# Antibody variants against a Rhodococcus cupin

The target is a cupin domain-containing protein from Rhodococcus.

Target sequence: MAWSTDPAQPVSVTGDDPAPGVPSLLPAVGETRLIILTLPPDSTMAEPTFDGPGYVAEQLAHSPGLAETFEPNGMHRTPTIDYTLVLDGDVTLELDNEVTTDLHPGDLVVQNATRHAWRNRSGRTVTLAAILIGTKQEN

Starting Fv, with heavy chain (HC) and light chain (LC) each numbered sequentially: VH: EVKLLESGGGLVQPGGSLKLSCAASGFTFRLYRMNWVRQAPGKGLEWIGEILIFTDTTNYTPSLKDKFIISRDNAKNTLYLQMIKVRSEDTALYYCVRIRPGDSSFASWGQGTLVTVSA VL: QAVVTQESALTTSPGETVTLTCRSSTGAVTTSHYANWVQEKPDHLFTGLIGGTSNRVPGVPARFSGSLIGDKAALTITGAQTEDEAIYFCALLYNDLWVFGGGTKLTVL

Predicted structure:
């Protein structure tokens, strides 16, 4: 997480880095998070030697609040508006009903609390920047 | 113009350590994957590893993991290779290489720095 | 670990078309391997030619082209010149792991 704001406080420009004091990557209503994500190739996670339990433990330690929202198939949904920018590499966005979109560096996606997965069908790690804006949870 | 200049090579005893540097100029260093590649005398090329943008995530050739540590200082436009417990087979020219983002081409190479591990 | 195999040596003449190949021990080379071609000239002068299978690095002469031919990556030099005498390495990407071939010594006579 690279940056955060707190809606309960006046927004101001300071020299202080707020990220160390934030307990969860999932923003509360009106909060924001700026997150830099790396995604290894999907085939790396499918290898017989891949440490699935170790990977999950690392995600829980380094992505608290957010890692817990993931289904076993990699799909997740959060009560957020997400602005996601592809910084490096290629990635596929999967939505419900097998709808997919291929994305390249410089592409931007806006998601409104949609259920989705990021799929890396390439041979190289992809880097994304995501801005999450906390919203009210809907029925 | 892209310039990559390796330094820090020299003679080192087996079991010793050495830290190589690569000074980069002519591009926005923090926005590029950077790599180390080596060539032992009379041999071909061996990829050592890379460091990614922003997160500084590193990937290594598996047999070299834990022997080498790649790091970068974006404020100094400098890439580093820390070598740990070197062996005679680590004698080589060590190259700093910039990858182009779109096609992952090994486009820009430094001139190399020689590391000699004395037996 | 995967093994990348190249011809050890090839000979051509100025003006001729020559094709160098790059084979993977794991099967067919695909675009997900991001095949690379790198030229080595004396003394240890390395220049990137091709990345991502077919994308020419800016400034590389148009006579150099990259492709997939059958199960292999290929570097084709159309109208070879005497200055093209060099060692040519290919590299293939295997899930964030680059593997170089042994290199092809090209002689232009």
């Amino acid at each position: 997480m690279a940056w955060s704001t707190d809606p309960a406080q006046p927004v101001s420009v300071t020299g202080d880095d707020p990220a160390p004091g934030v307990p969860s990557l999932l923003p509360a209503v009106g909060e924001t998070r700026l997150i830099i994500l790396t995604l290894p190739p999907d085939s790396t996670m499918a290898e017989p030697t891949f440490d699935g339990p170790g990977y999950v433990a690392e995600q829980l330690a380094h992505s608290p609040g957010l890692a817990e929202t993931f289904e076993p198939n990699g799909m997740h949904r959060t009560p957020t508006i997400d602005y996601t920018l592809v910084l490096d590499g290629d990635v596929t966005l999967e939505l419900d009903n097998e709808v997919t979109t291929d994305l390249h560096p410089g592409d931007l996606v806006v998601q409104n609390a949609t259920r989705h997965a990021w799929r890396n069908r390439s041979g190289r790690t992809v880097t994304l920047a995501a801005i999450l804006i906390g919203t009210k949870q809907e029925n | 113009e892209v310039k990559l200049l390796e330094s820090g090579g020299g003679l080192v005893q087996p079991g010793g350590s050495l830290k190589l540097s690569c000074a980069a100029s002519g591009f926005t260093f923090r926005l590029y994957r950077m790599n180390w590649v080596r060539q032992a005398p009379g041999k071909g090329l061996e990829w050592i590893g890379e460091i990614l943008i922003f997160t500084d995530t590193t990937n290594y050739t598996p047999s070299l993991k834990d022997k080498f540590i790649i790091s970068r200082d974006n404020a100094k436009n400098t890439l580093y290779l820390q070598m740990i417990k070197v062996r005679s087979e680590d004698t080589a020219l060590y190259y700093c290489v910039r990858i182009r983002p779109g096609d992952s081409s090994f486009a820009s190479w430094g001139q190399g720095t020689l590391v000699t591990v004395s037996a | 670990q995967a093994v990348v195999t190249q011809e050890s040596a090839l000979t051509t003449s100025p003006g001729e078309t020559v094709t160098l190949t790059c084979r993977s021990s794991t099967g067919a080379v695909t675009t997900s391997h991001y095949a690379n071609w790198v030229q080595e000239k004396p003394d240890h002068l390395f220049t990137g030619l091709i990345g991502g299978t077919s994308n020419r690095v800016p400034g590389v002469p148009a006579r150099f082209s990259g492709s997939l031919i059958g199960d292999k990556a290929a570097l084709t030099i159309t109208g070879a010149q005497t200055e093209d005498e060099a060692i040519y390495f290919c590299a293939l990407l295997y899930n964030d792991l680059w593997v170089f071939g042994g290199g092809t010594k090209l002689t232009v006579l």

All structures here are computed, and every change in binding reflects a prediction of the variant's interface rather than a measurement.

## 1. LC position 93

The first swap is L to V at position 93, in CDR-L3, where the leucine rests against G123 and R124 in a loop of the target. This is predicted to stabilize the complex, so the variant becomes the parent sequence.

Valine reaches the same residues, while packing is lost between HC I53 and target D88 and between LC N95 and target P41. The contacts don't explain the gain, though a shorter side chain may sit more easily against the loop.

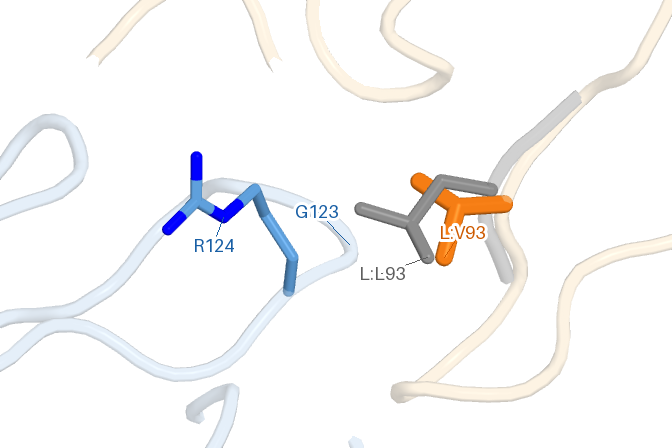
L to V at LC position 93 beside target G123 and R124, with the old binder laid onto the new pose, the old side chain gray, the new one orange and target residues blue. Only one of the repeated predictions is pictured each time, with dashes for its possible hydrogen bonds; the text goes by what most predictions agree on, which may be fewer bonds.

## 2. LC position 96

Next comes D to T at position 96, also in CDR-L3. The aspartate packs against target P41, R124 and T125, makes a main-chain hydrogen bond with G123, and hydrogen-bonds to both the backbone and side chain of T125. Predicted binding is far weaker than that of the parent sequence, and the swap is dropped.

The variant has no reliable pose to inspect. Threonine is neutral and branches close to the backbone, so it probably cannot reproduce the carboxylate's hold on T125.

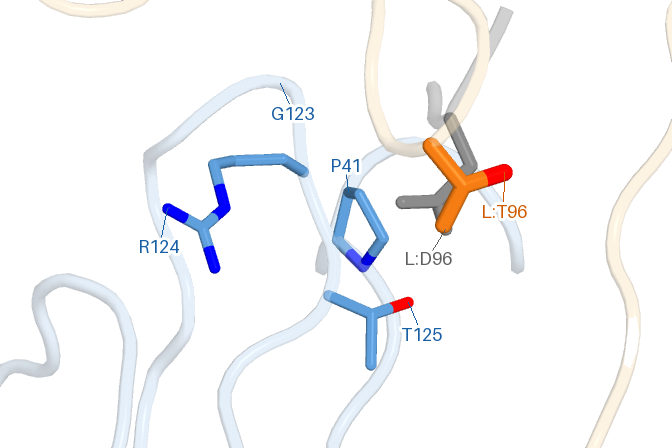
D to T at LC position 96, laid onto the earlier pose, with target P41, G123, R124 and T125.

## 3. HC position 52 and LC position 96

This step pairs L to I at HC position 52, in CDR-H2, with D to E at LC position 96. The leucine lies against target T125, the residue that the aspartate grips alongside P41, G123 and R124. In the double variant the modelled interaction is greatly weakened, and the parent sequence stands.

Again, no convincing complex emerges. Glutamate keeps the charge but carries it one methylene farther out, which could upset the bonding to T125. This step alone cannot assign the loss to either swap.

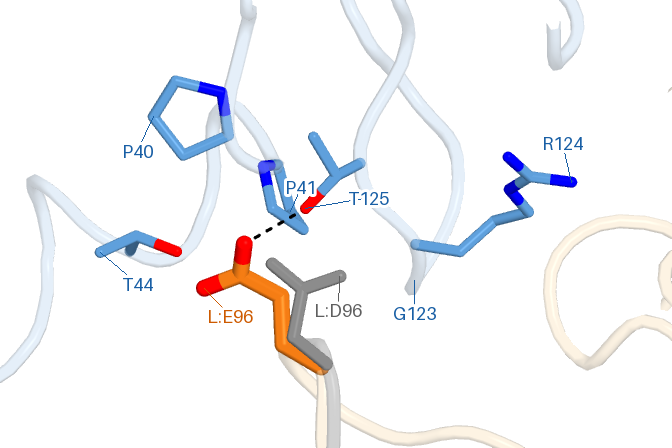
D to E at LC position 96, with target P40, P41, T44, G123, R124 and T125.

## 4. HC position 30

In CDR-H1 we have R to K at position 30, where the arginine only grazes target S4 and T5. The swap leaves the predicted stability about the same and is not kept.

Lysine finds no consistent partner, and packing of LC V93 on target R124 and of LC D96 on P41 drops away. Arginine's glancing contact with the target's N-terminus seems to contribute little.

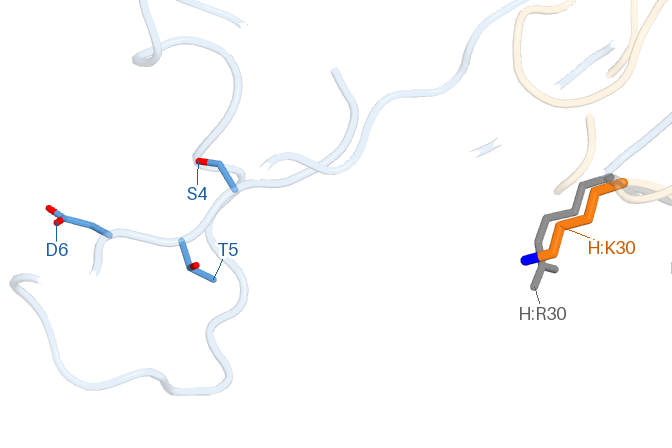
R to K at HC position 30, with target S4, T5 and D6.

## 5. HC position 54

The swap is F to V at position 54, in CDR-H2, whose ring lies against target W3 and L87. Computed binding is on par with the parent sequence, which stays in place.

Valine packs on target I36 instead. Its neighbour HC I53 picks up target L87 and D88, while LC D96 loses P41. The isoleucine may be making up for the missing ring on this partly hydrophobic strand surface.

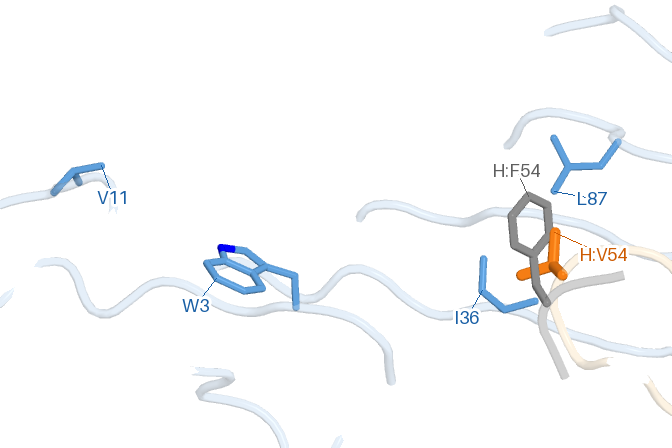
F to V at HC position 54, with target W3, V11, I36 and L87.

## 6. LC position 94

Here it is Y to F at position 94, a CDR-L3 residue that just brushes target G123. The predicted interaction is preserved, and the tyrosine stays.

Phenylalanine makes the same marginal contact, suggesting that the hydroxyl does little for the interface.

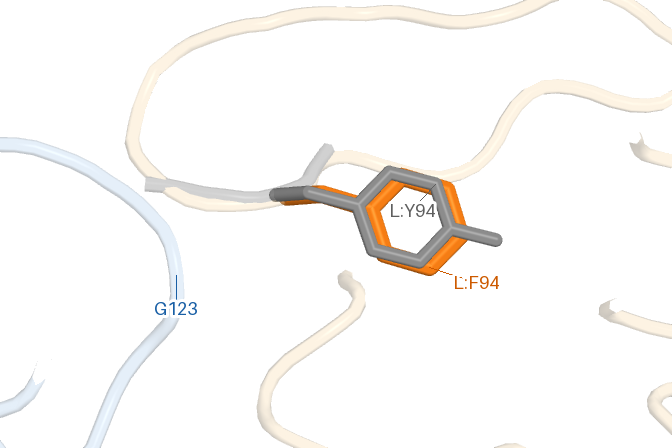
Y to F at LC position 94, beside target G123.

## 7. HC position 52 and LC position 94

L to I at HC position 52 returns, now with Y to K at LC position 94. The leucine packs on target T125, and the tyrosine skims G123. Together the swaps stabilize the modelled complex, and both enter the parent sequence.

Neither new residue makes much contact: the isoleucine lightly touches target T38, T125 and T127, and the lysine remains at the fringe of G123. However, HC R33 now packs on target R124, and HC I53 regains D88. The benefit may therefore be indirect, and neither swap can claim it alone. Since isoleucine is tolerated here, suspicion for step 3 shifts toward the glutamate.

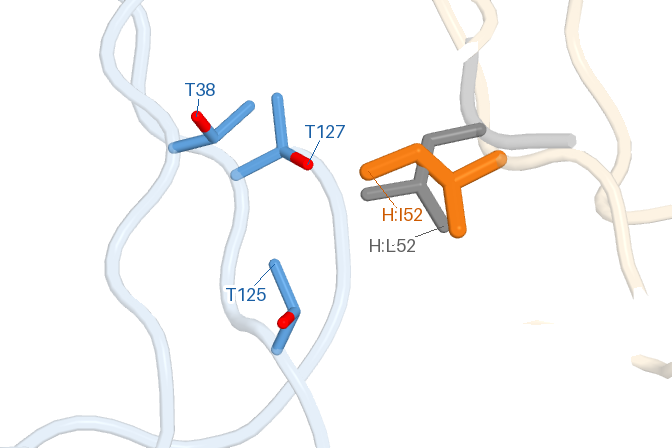
L to I at HC position 52, with target T38, T125 and T127.

## 8. LC position 94

Now the swap is K to L at position 94, replacing a lysine whose only contact is that light touch on target G123. Binding is predicted to be far weaker than for the parent sequence, so the lysine remains.

No dependable pose is found, and so slight a contact cannot explain the loss. Hydrophobicity alone is an unlikely cause, because phenylalanine is tolerated in step 6. Leucine might disturb the shape of CDR-L3, but that is conjecture.

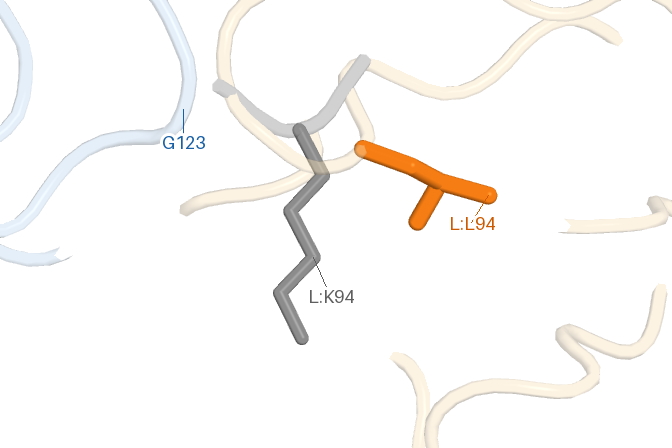
K to L at LC position 94, laid onto the earlier pose, beside target G123.

## 9. HC position 54

This step tries F to T at position 54, where the ring now sits against target I36 and L87. The computed interaction holds at about the same level, and the swap is not carried forward.

Threonine keeps I36 and HC I53 takes over L87, while LC V93 loses its packing on target R124. As with valine, a small branched residue seems sufficient, perhaps because the adjacent isoleucine covers for it.

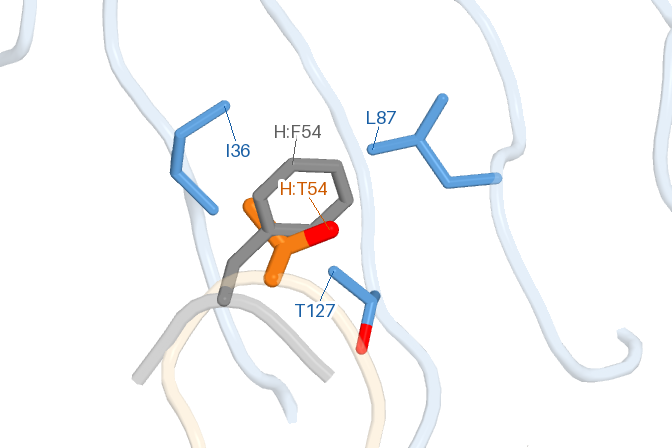
F to T at HC position 54, with target I36, L87 and T127.

## 10. LC position 96

The swap is D to Q at position 96, where the aspartate still lies against target P41 and R124 and bonds to G123 and T125. It is predicted to destabilize the complex severely and is discarded.

The variant cannot be placed on the target with confidence. Glutamine can hydrogen-bond, but it is longer and uncharged. Taken with the threonine result, this suggests the site needs a short carboxylate.

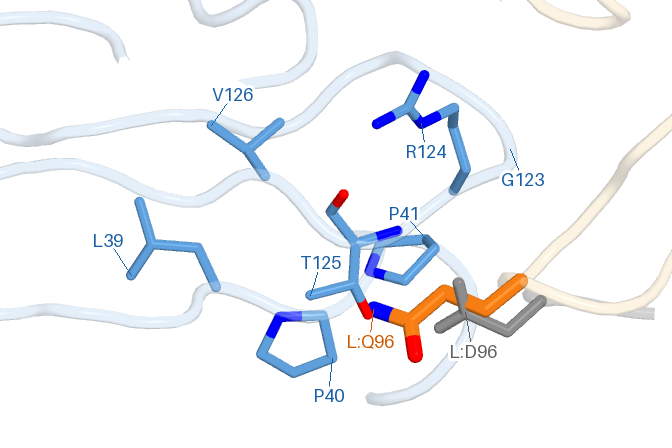
D to Q at LC position 96, laid onto the earlier pose, with target L39 to P41 and G123 to V126.

## 11. LC positions 95 and 96

Here N to D at position 95 accompanies D to E at position 96. The asparagine packs on target S43 and hydrogen-bonds to S43, E47 and the main chain of G123, while the aspartate holds P41 and the G123 to T125 stretch. Modelled binding is weaker than that of the parent sequence, and neither swap is kept.

LC D95 bonds to S43 and T44 in the target's short helix, but brings a negative charge close to E47. LC E96 packs on target P40 and P41 and still bonds to T125, though no longer to its backbone, and it loses R124. Both retain their main-chain bonds to G123.

The heavy chain's contacts shift too. HC N59 and G102 gain hydrogen bonds to target T125 and D88 respectively, but HC R33 lets go of R124 and the T125 backbone, and HC I53 loses D88. Charge repulsion and the glutamate's extra length are both plausible causes, and they cannot be separated here.

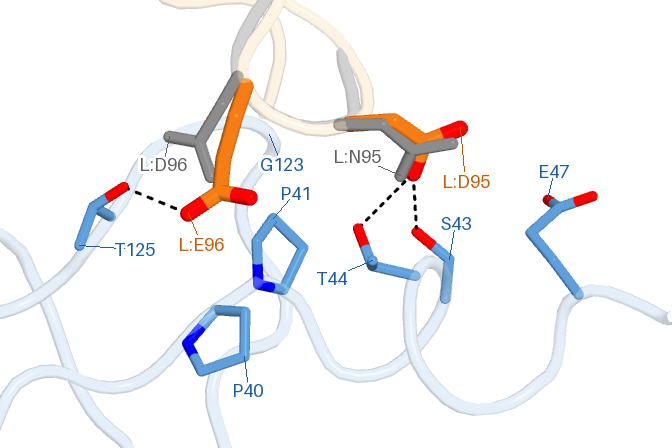
N to D at LC position 95 and D to E at LC position 96, with target P40, P41, S43, T44, E47, G123 and T125.

## 12. LC position 32

In CDR-L1 the swap is S to N at position 32. The serine lies against target S122 and shares a main-chain hydrogen bond with G123. The predicted interaction is essentially unchanged, so the serine is retained.

Asparagine keeps those contacts and adds packing on target R121 and a bond to its backbone, while HC I53 gains target L87. The extra contacts bring no clear benefit, possibly because an exposed hydrogen bond merely replaces one to water.

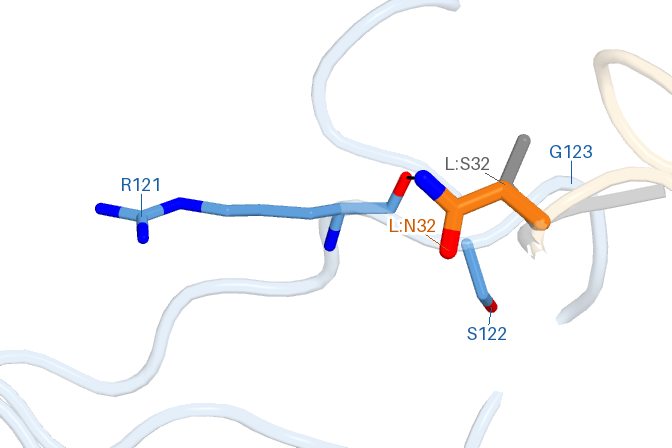
S to N at LC position 32, with target R121, S122 and G123.

## 13. HC position 104

In CDR-H3 we have S to A at position 104, where the serine hydrogen-bonds to target R124. The swap stabilizes the predicted complex and joins the parent sequence.

Alanine packs against R124 instead, and HC I53 gains target L87. Arginine offers a long aliphatic stem and a flat face as well as a charge. A methyl group may suit that surface better than a hydroxyl, which has to shed water to bind.

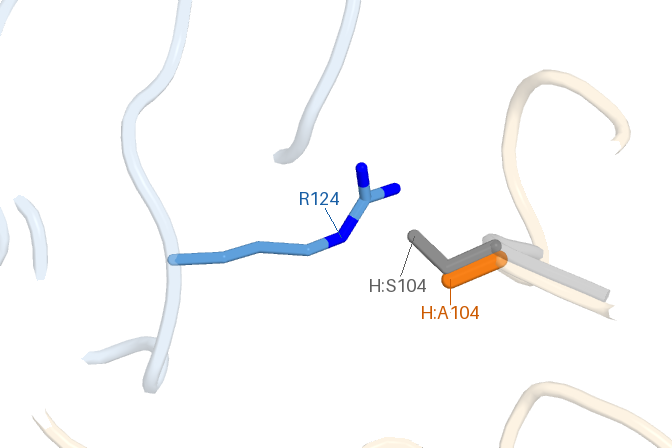
S to A at HC position 104, beside target R124.

## 14. HC position 53 and LC position 95

This step combines I to P at HC position 53 with N to G at LC position 95. The isoleucine packs on target L87, D88 and T127. The asparagine lies against S43 and bonds to S43, E47 and the backbones of T44 and G123. Computed binding is weaker than that of the parent sequence, and both swaps are set aside.

Proline makes no lasting contact, and glycine keeps only the main-chain bond to G123. Losing either the strand packing or the bonds around the helix could account for the decline, as could altered loop flexibility.

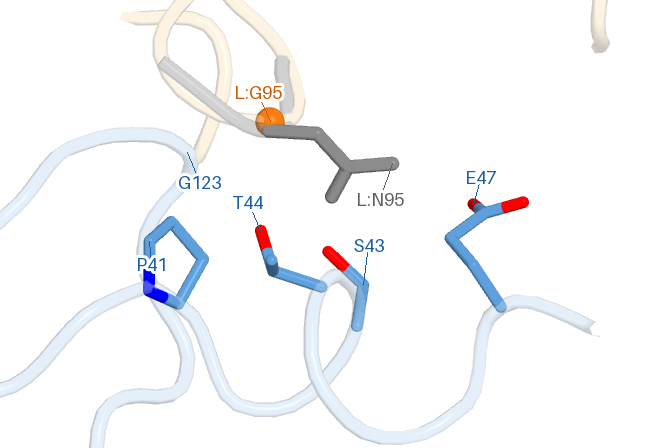
N to G at LC position 95, with target P41, S43, T44, E47 and G123.

## What the predictions favor

The best design is the parent sequence from step 13. It carries L to I at HC position 52, S to A at HC position 104, L to V at LC position 93 and Y to K at LC position 94. Its predicted binding is far better than that of the starting Fv, although the interface is modelled with only moderate confidence.

Final sequence: VH: EVKLLESGGGLVQPGGSLKLSCAASGFTFRLYRMNWVRQAPGKGLEWIGEIIIFTDTTNYTPSLKDKFIISRDNAKNTLYLQMIKVRSEDTALYYCVRIRPGDASFASWGQGTLVTVSA VL: QAVVTQESALTTSPGETVTLTCRSSTGAVTTSHYANWVQEKPDHLFTGLIGGTSNRVPGVPARFSGSLIGDKAALTITGAQTEDEAIYFCALVKNDLWVFGGGTKLTVL

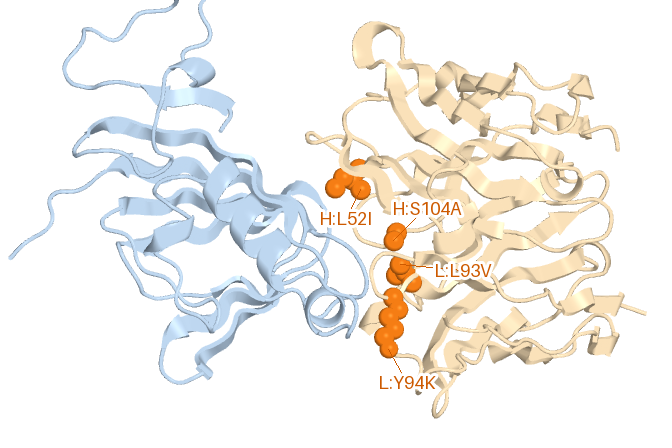
The whole final complex, with the target pale blue, the binder pale orange and side chains that differ from the start as orange spheres.

The predictions favor a binder built around the target's S122 to T125 loop. LC S32, N95 and D96 hydrogen-bond to G123 through their main chains, and position 96 wants aspartate to hold T125. Around target R124, the small nonpolar LC V93 and HC A104 are preferred. LC Y34 also packs there and bonds to target D90, while HC R33 forms a salt bridge with target D88, though neither is varied in these steps.

On the flanks, the models support a neutral amide at LC position 95, facing target S43 and E47, and a hydrophobic side chain at HC position 53, over target L87 and T127. Both inferences rest on paired swaps. HC positions 30 and 54 and LC position 32 accept the alternatives tried, with no predicted gain.

The swaps to avoid are threonine or glutamine at LC position 96, probably glutamate there too, and leucine at LC position 94, where tyrosine, phenylalanine and lysine are all accommodated. An acid near target E47 also looks unfavorable, as does the combination of proline at HC position 53 with glycine at LC position 95.